# An antibody Fv against a RelE/ParE family toxin

The binder covered two helices and a neighboring strand of a type II toxin-antitoxin system RelE/ParE family toxin from Flavobacteriaceae. This surface mixed hydrophobic side chains with glutamates and exposed backbone. All structures and binding effects were computed, not measured.

Target: MKNLVFTQEALFDVEEIVFWYENQRLGLSFDFELCLEAQLEYLLKNPNSFQLKYKNVKIIFLKRFPYGLHYIVEKNQIYVIGVFHTSKSPKNWNERIKSSK

Starting design: VH: EVQLVESGGGLVQPGGSLRLSCAASGFTFSRYAMSWVRQAPGKGPEWVANINRRGNEIHYVDSVKGRFTISRDNAKNSLYLQMNSLRAEDTAVYYCARVRFLPGAMEYWGQGTLVTVSS VL: DIQMTQSPSSLSASVGDRVTVTCRASEFTYHYLNWYQQKPGKAPKVLIYAAIILQSGVPSRFSGSGSGTDFTLTISSLQPEDFATYYCQQTFSYPWTFGQGTKLEIK

Computed backbone of the complex, before any changes:
């Protein structure tokens, strides 16, 4: 099984989303975390079962929350390079690729 | 206020068993992964085991695998460590800790409970 | 397993000093490195997670730097309550592992 690595930017994406949901409704951030955790378990078991692809980046979506996991699969590692709201444009995705490994 | 209170430590002979408990309060226990960490006298901490919030993903350090069992009861806000086939090298203060979601870190620790394994 | 090696093993310093302690991982841990403070008779307390992020409630004189295999904890102006043992910990891969510690003493 490959190792899962969040880039620094992807870690900040998650912190920002959790903070935002904490301010919306009590308990909503924990529901987001649970959905994220489940999708990461799925990703580790099924790294090539993606819903969208752009360049070398694969995307799978969370259930119940409008976010996609943007990731790159390498030999020994899976890199999560972003956790983006589904309304974000492909231009924003490209900027993240330039700043990520 | 986050509180974690360990209990169940004591003196036990090699080959014996103990069950440690950790009572949690001041937070929603079922929303957090939990950990056991031990610290032998005069030594640094050693990670022992992790359990995720639902109890369906568990990891152990190799030296305790097959002898120790981590479990949780979310209805009782309690974490457990069943320790069997105890050895002298298991002598330590045992802490329970609340684990941060992504990346992992032991955010809050209890005061610890002493386990002494001696003839 | 990833071994974590801290330097120095002990350090003497005066109140007001700038203190630096280091941690080296035997394998690449990316940003999955935490720093803890432990005072005698007490449990460890997290100071920094993800190599550089200060835990809520921790004074700003503490900072972390580094990534991969080489990490540093810095205390910018040492206070009397900072005399303790400091541990690094990687959480990149199981088993999670701590360094052996750096004891910071009053000069």
């Amino acid at each position: 099984m490959k190792n899962l690595v969040f880039t620094q930017e992807a870690l900040f994406d998650v912190e920002e989303i959790v903070f935002w949901y904490e301010n919306q409704r009590l308990g909503l951030s924990f529901d987001f975390e649970l959905c994220l955790e489940a999708q990461l378990e799925y990703l580790l078991k099924n790294p090539n079962s993606f819903q969208l692809k752009y360049k070398n980046v694969k995307i799978i979506f969370l259930k119940r929350f409008p976010y996609g996991l943007h990731y790159i699969v390498e030999k020994n590692q899976i890199y999560v390079i972003g956790v983006f709201h589904t309304s974000k444009s492909p231009k924003n995705w490209n900027e993240r690729i330039k700043s990520s490994k | 206020e986050v509180q974690l209170v360990e209990s169940g430590g004591g003196l036990v002979q090699p080959g014996g068993s103990l069950r440690l408990s950790c009572a949690a309060s001041g937070f929603t226990f079922s929303r957090y992964a939990m950990s056991w960490v031990r610290q032998a006298p005069g030594k640094g901490p050693e990670w022992v085991a992790n359990i995720n919030r639902r109890g369906n993903e568990i990891h152990y350090v190799d030296s305790v695998k097959g002898r120790f069992t981590i479990s949780r009861d979310n209805a009782k806000n309690s974490l457990y460590l069943q320790m069997n086939s105890l050895r002298a090298e298991d002598t330590a203060v045992y802490y329970c800790a609340r684990v941060r979601f992504l990346p992992g870190a032991m955010e809050y620790w209890g005061q610890g409970t002493l386990v002494t394994v001696s003839s | 397993d990833i071994q974590m090696t801290q330097s120095p093993s002990s350090l003497s310093a005066s109140v007001g000093d700038r203190v630096t302690v280091t941690c080296r991982a035997s394998e690449f841990t990316y940003h999955y490195l935490n720093w803890y403070q432990q005072k005698p008779g007490k449990a460890p307390k997290v100071l920094i997670y993800a190599a550089i992020i200060l835990q809520s409630g921790v004074p700003s004189r503490f900072s972390g730097s580094g990534s991969g295999t080489d990490f540093t904890l810095t205390i910018s102006s040492l206070q009397p309550e900072d005399f303790a043992t400091y541990y690094c910990q990687q959480t990149f891969s199981y088993p999670w592992t701590f360094g052996q510690g750096t004891k910071l003493e009053i000069k």

Residues are numbered sequentially along each chain. Each variant was built on and compared with the working design, the best so far.

## The strand and the acidic helix

The variant with heavy-chain P103T and light-chain Y30H had higher predicted affinity than the start and became the working design. H30 still lay against target V5 and Y79 but lost tyrosine's hydrogen bond to Y79, suggesting that bond was dispensable. T103, like proline, only grazed target L11. These contacts did not explain the gain.

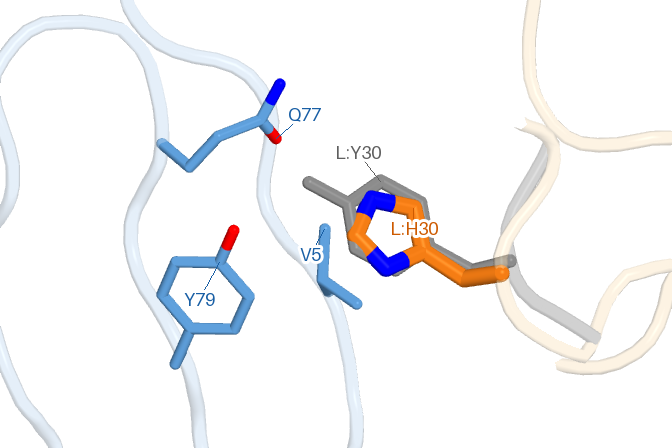
Light-chain Y30H beside target V5, Q77 and Y79, with the old side chain gray, the new one orange and target residues blue. Only one of the repeated predictions is pictured each time, with dashes for its possible hydrogen bonds; the discussion ignores those that don't recur across predictions.

Heavy-chain R53Y with light-chain A51G seemed inconsequential for predicted binding and was not kept. Tyrosine gave up salt bridges to target E33 and E37, kept touching L34 and reached F30, so added packing may have offset lost charge pairing. Light-chain position 51 made no lasting contact either way.

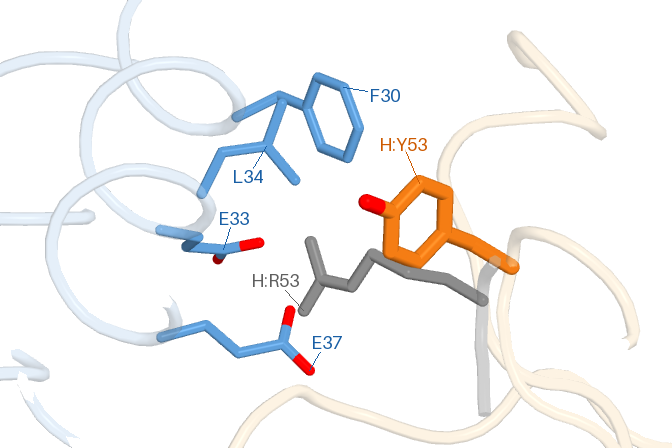
Heavy-chain R53Y with target F30, E33, L34 and E37.

## The groove between the helices and its rim

For heavy-chain F101W with L102F, the computed verdict was a large loss. Both larger CDR-H3 side chains reached target L40, but W101 left V14, and heavy-chain R53 lost its salt bridge to E33. The extra bulk may have fitted the groove poorly.

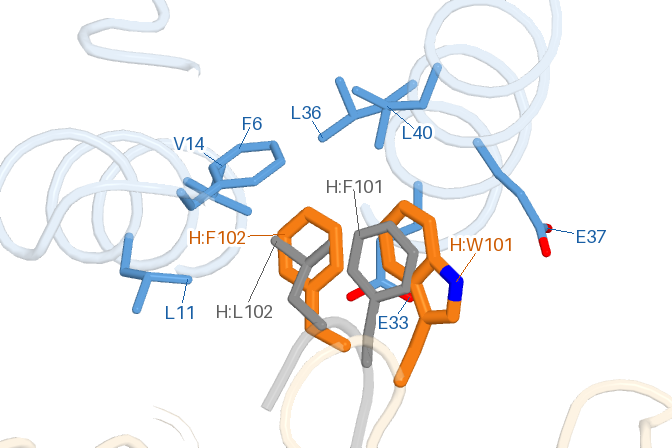
Heavy-chain F101W and L102F with target F6, L11, V14, E33, L36, E37 and L40.

Heavy-chain R100H with light-chain F92M left predicted affinity about the same and was set aside. Histidine lost arginine's salt bridge to target E15. M92 moved from target V5 to M1 and K2, forming a backbone hydrogen bond with K2 that perhaps compensated.

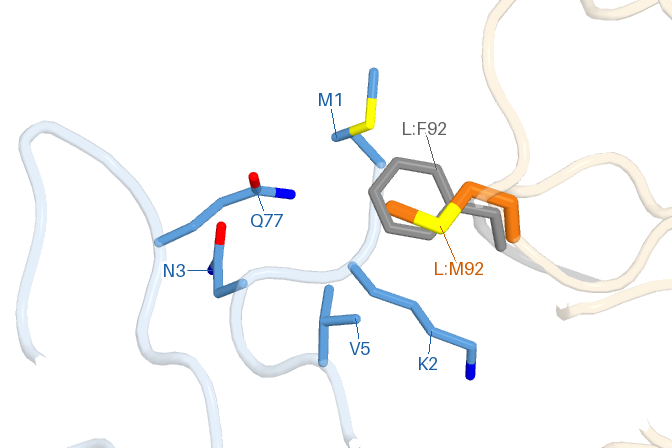
Light-chain F92M with target M1, K2, N3, V5 and Q77.

Heavy-chain R100K with light-chain H31N appeared favorable to modelled binding, and both were carried forward. N31 stayed against target Q8 and added a hydrogen bond to the F6 backbone, while K100 only brushed E15. The new bond may have helped, though neither change was tried alone.

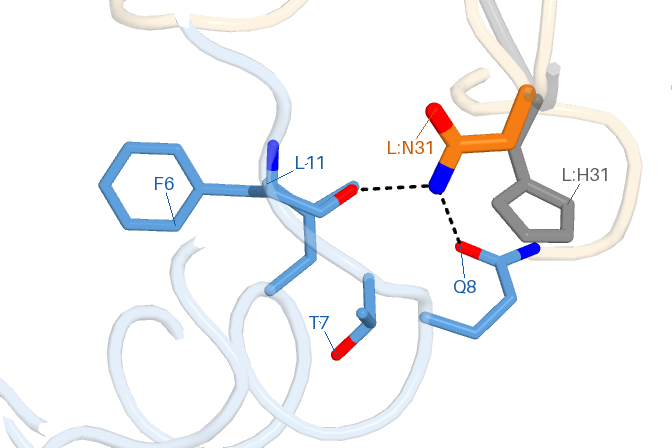
Light-chain H31N with target F6, T7, Q8 and L11.

## The strand edge and nearby helix faces

Light-chain H30Q, I52Y, I53V and Y94Q together brought a large predicted loss. Q30 exchanged packing on target V5 and Y79 for a hydrogen bond to the F6 backbone, while light-chain N31 lost its own. Y52 added a bond to target Q8 and contact with F12, but V53 scarcely reached either, and position 94 stayed clear. The new bonds apparently did not repay what was lost.

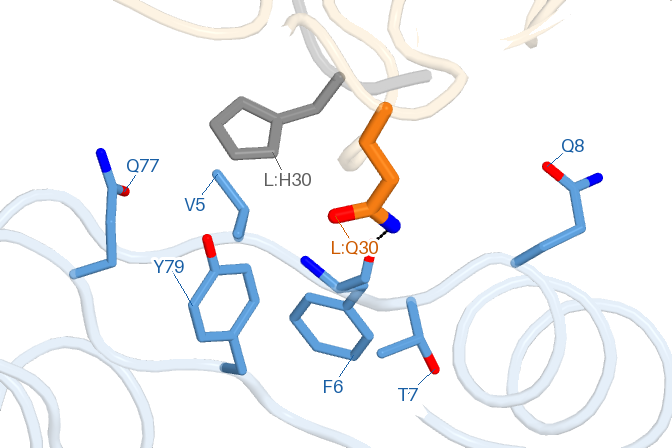
Light-chain H30Q with target V5, F6, T7, Q8, Q77 and Y79.

Predicted affinity was far lower with heavy-chain F101L and light-chain H30V, F92A and Y94E. The variant could not be placed reliably, so its contacts were unknown. Four rings had been removed, including those against target E33, L36 and E37 and against V5 and Y79, plausibly costing too much packing.

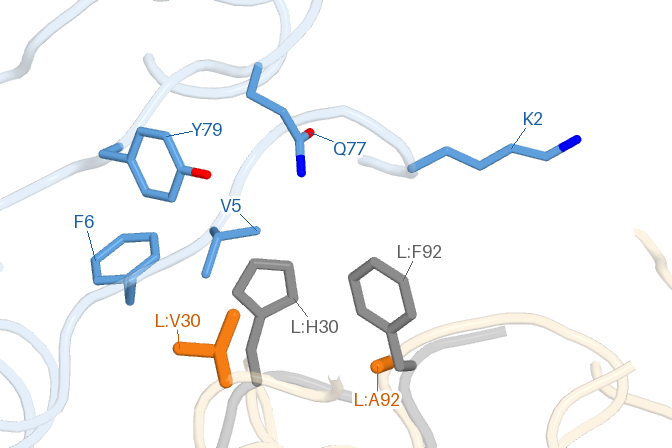
Light-chain H30V and F92A with target K2, V5, F6, Q77 and Y79.

Heavy-chain R31N with light-chain Y32F, A50F and S93D proved strongly unfavorable in the prediction. Lacking a hydroxyl, F32 lost the hydrogen bond to the target F6 backbone. F50 touched target L11 but lost a backbone bond to Q8. These losses offered a likely explanation, since heavy-chain N31 still met target F30 and D93 made no stable contact.

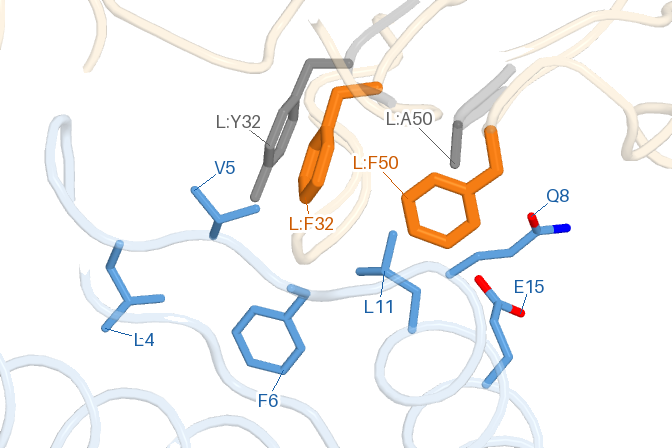
Light-chain Y32F and A50F with target L4, V5, F6, Q8, L11 and E15.

For heavy-chain R31Y with light-chain N31E, the computed result was a large loss. Y31 kept the contact with target F30. E31 remained against target Q8 but lost the bond to the F6 backbone, and it may have suffered from bringing a negative charge to an already acidic surface.

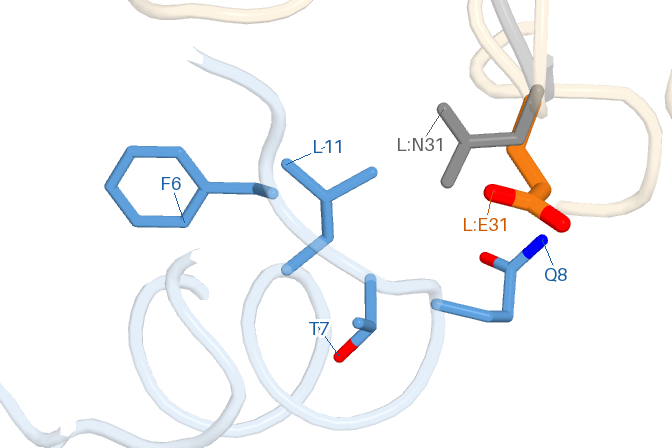
Light-chain N31E with target F6, T7, Q8 and L11.

## CDR-H3 and the surrounding light-chain loops

The variant with heavy-chain F101H and light-chain Y94D had lower predicted affinity. Histidine gained a hydrogen bond to target E37 but lost contact with L36, while D94 just grazed M1. A polar ring seemed a poor substitute in this partly hydrophobic site.

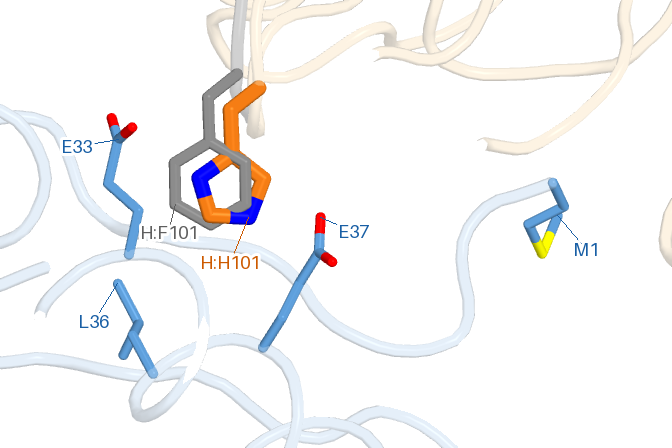
Heavy-chain F101H and target M1, E33, L36 and E37.

Heavy-chain R31N and R54L with light-chain N31A and F92N favored modelled binding and entered the working design. Heavy-chain N31 kept contact with target F30, L54 lost a salt bridge to E41, and N92 only skimmed V5. A31 stayed against target Q8 without the F6 backbone bond, so that bond was evidently optional. Light-chain Y32 and A50 now met target L11, which may have contributed.

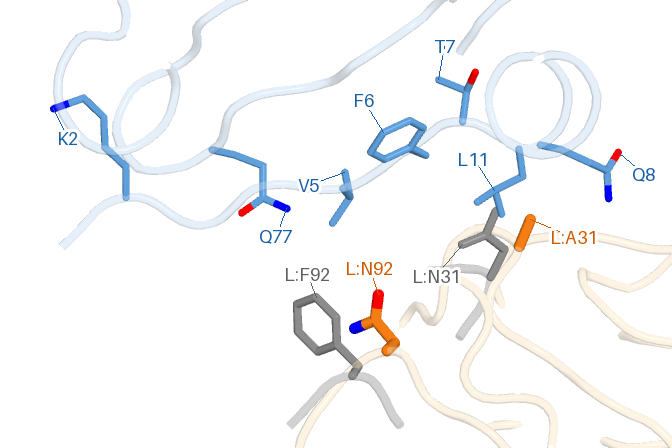
Light-chain N31A and F92N with target K2, V5, F6, T7, Q8, L11 and Q77.

Heavy-chain F101T with light-chain A50V gave a large computed loss. Threonine abandoned the ring's contacts with target E33 and L36 and hardly reached E37. V50 kept touching target L11 and made a backbone bond to Q8, so the underfilled groove seemed the likelier cause.

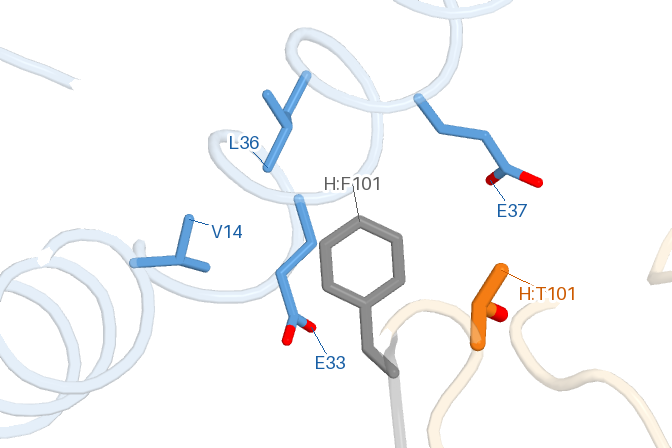
Heavy-chain F101T with target V14, E33, L36 and E37.

Expected affinity was far lower with heavy-chain N31R and L102F plus light-chain Y32W and I52T. No dependable binding pose emerged. L102 had nestled against target F6, L11 and V14, and Y32 had bonded to the F6 backbone. Larger rings may have crowded both sites, although the other changes, beside target F30 and Q8, could not be excluded.

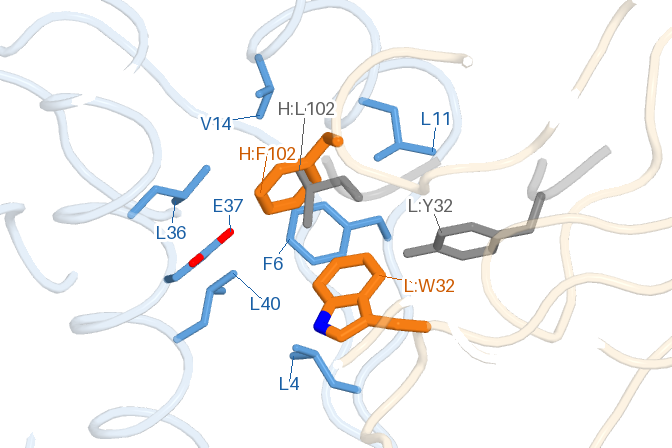
Heavy-chain L102F and light-chain Y32W with target L4, F6, L11, V14, L36, E37 and L40.

## Around target L11 and E15

Heavy-chain K100S with light-chain Y32A appeared highly unfavorable to predicted binding, and the pose was uncertain. Serine could not replace the salt bridge K100 had by then formed with target E15. Alanine was too short to match tyrosine's packing on V5 and L11 or its bond to F6. Since heavy-chain position 100 had earlier tolerated histidine, losing the tyrosine probably mattered more.

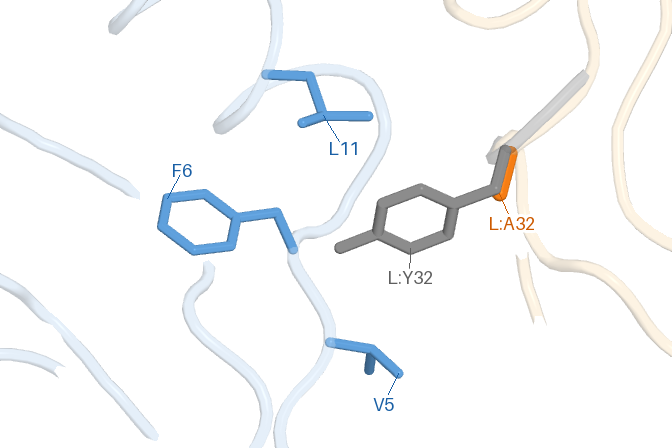
Light-chain Y32A, laid onto the working design's pose, with target V5, F6 and L11.

For heavy-chain F29L and E107D with light-chain A31I and I53K, the computed verdict was a gain, and all were kept. I31 extended the contact with target Q8 to L11. K53 left target F12 and formed a salt bridge with E15, as heavy-chain K100 lost its own. Neither heavy-chain change made a lasting contact, so the light-chain pair offered the more visible, though unproven, explanation.

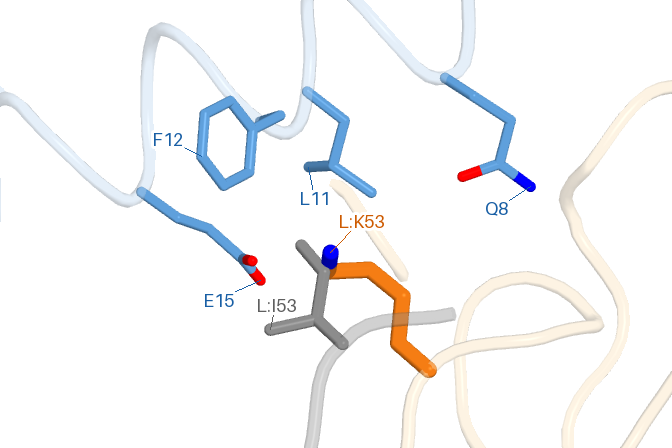
Light-chain I53K with target Q8, L11, F12 and E15.

## The whole interface

That variant was the overall best, with a confidently modelled interface and far better predicted binding than the start. It carried heavy-chain F29L, R31N, R54L, R100K, P103T and E107D, and light-chain Y30H, H31I, I53K and F92N.

Final design: VH: EVQLVESGGGLVQPGGSLRLSCAASGFTLSNYAMSWVRQAPGKGPEWVANINRLGNEIHYVDSVKGRFTISRDNAKNSLYLQMNSLRAEDTAVYYCARVKFLTGAMDYWGQGTLVTVSS VL: DIQMTQSPSSLSASVGDRVTVTCRASEFTHIYLNWYQQKPGKAPKVLIYAAIKLQSGVPSRFSGSGSGTDFTLTISSLQPEDFATYYCQQTNSYPWTFGQGTKLEIK

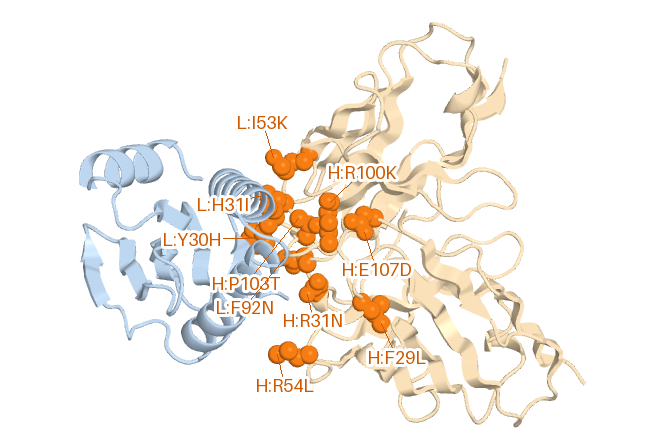
The final complex, with the target pale blue, the binder pale orange and side chains that differ from the start as orange spheres.

## What the predictions favor

The predictions favored three anchors: heavy-chain F101 against target V14, E33, L36 and E37; heavy-chain L102 against target F6, L11 and V14; and light-chain Y32, with its ring on target V5 and a hydrogen bond to the F6 backbone. Every variant that replaced one fared worse, though always with other changes present.

Around them, the predictions favored a ring at light-chain 30 against target V5 and Y79, an uncharged residue at light-chain 31 beside target Q8, and a positive side chain near target E15. Heavy-chain R53 paired with target E33 and E37, although tyrosine was tolerated. Changes to avoid were resizing the anchors, making heavy-chain 101 polar, removing the light-chain Y32 hydroxyl and placing an acid at light-chain 31.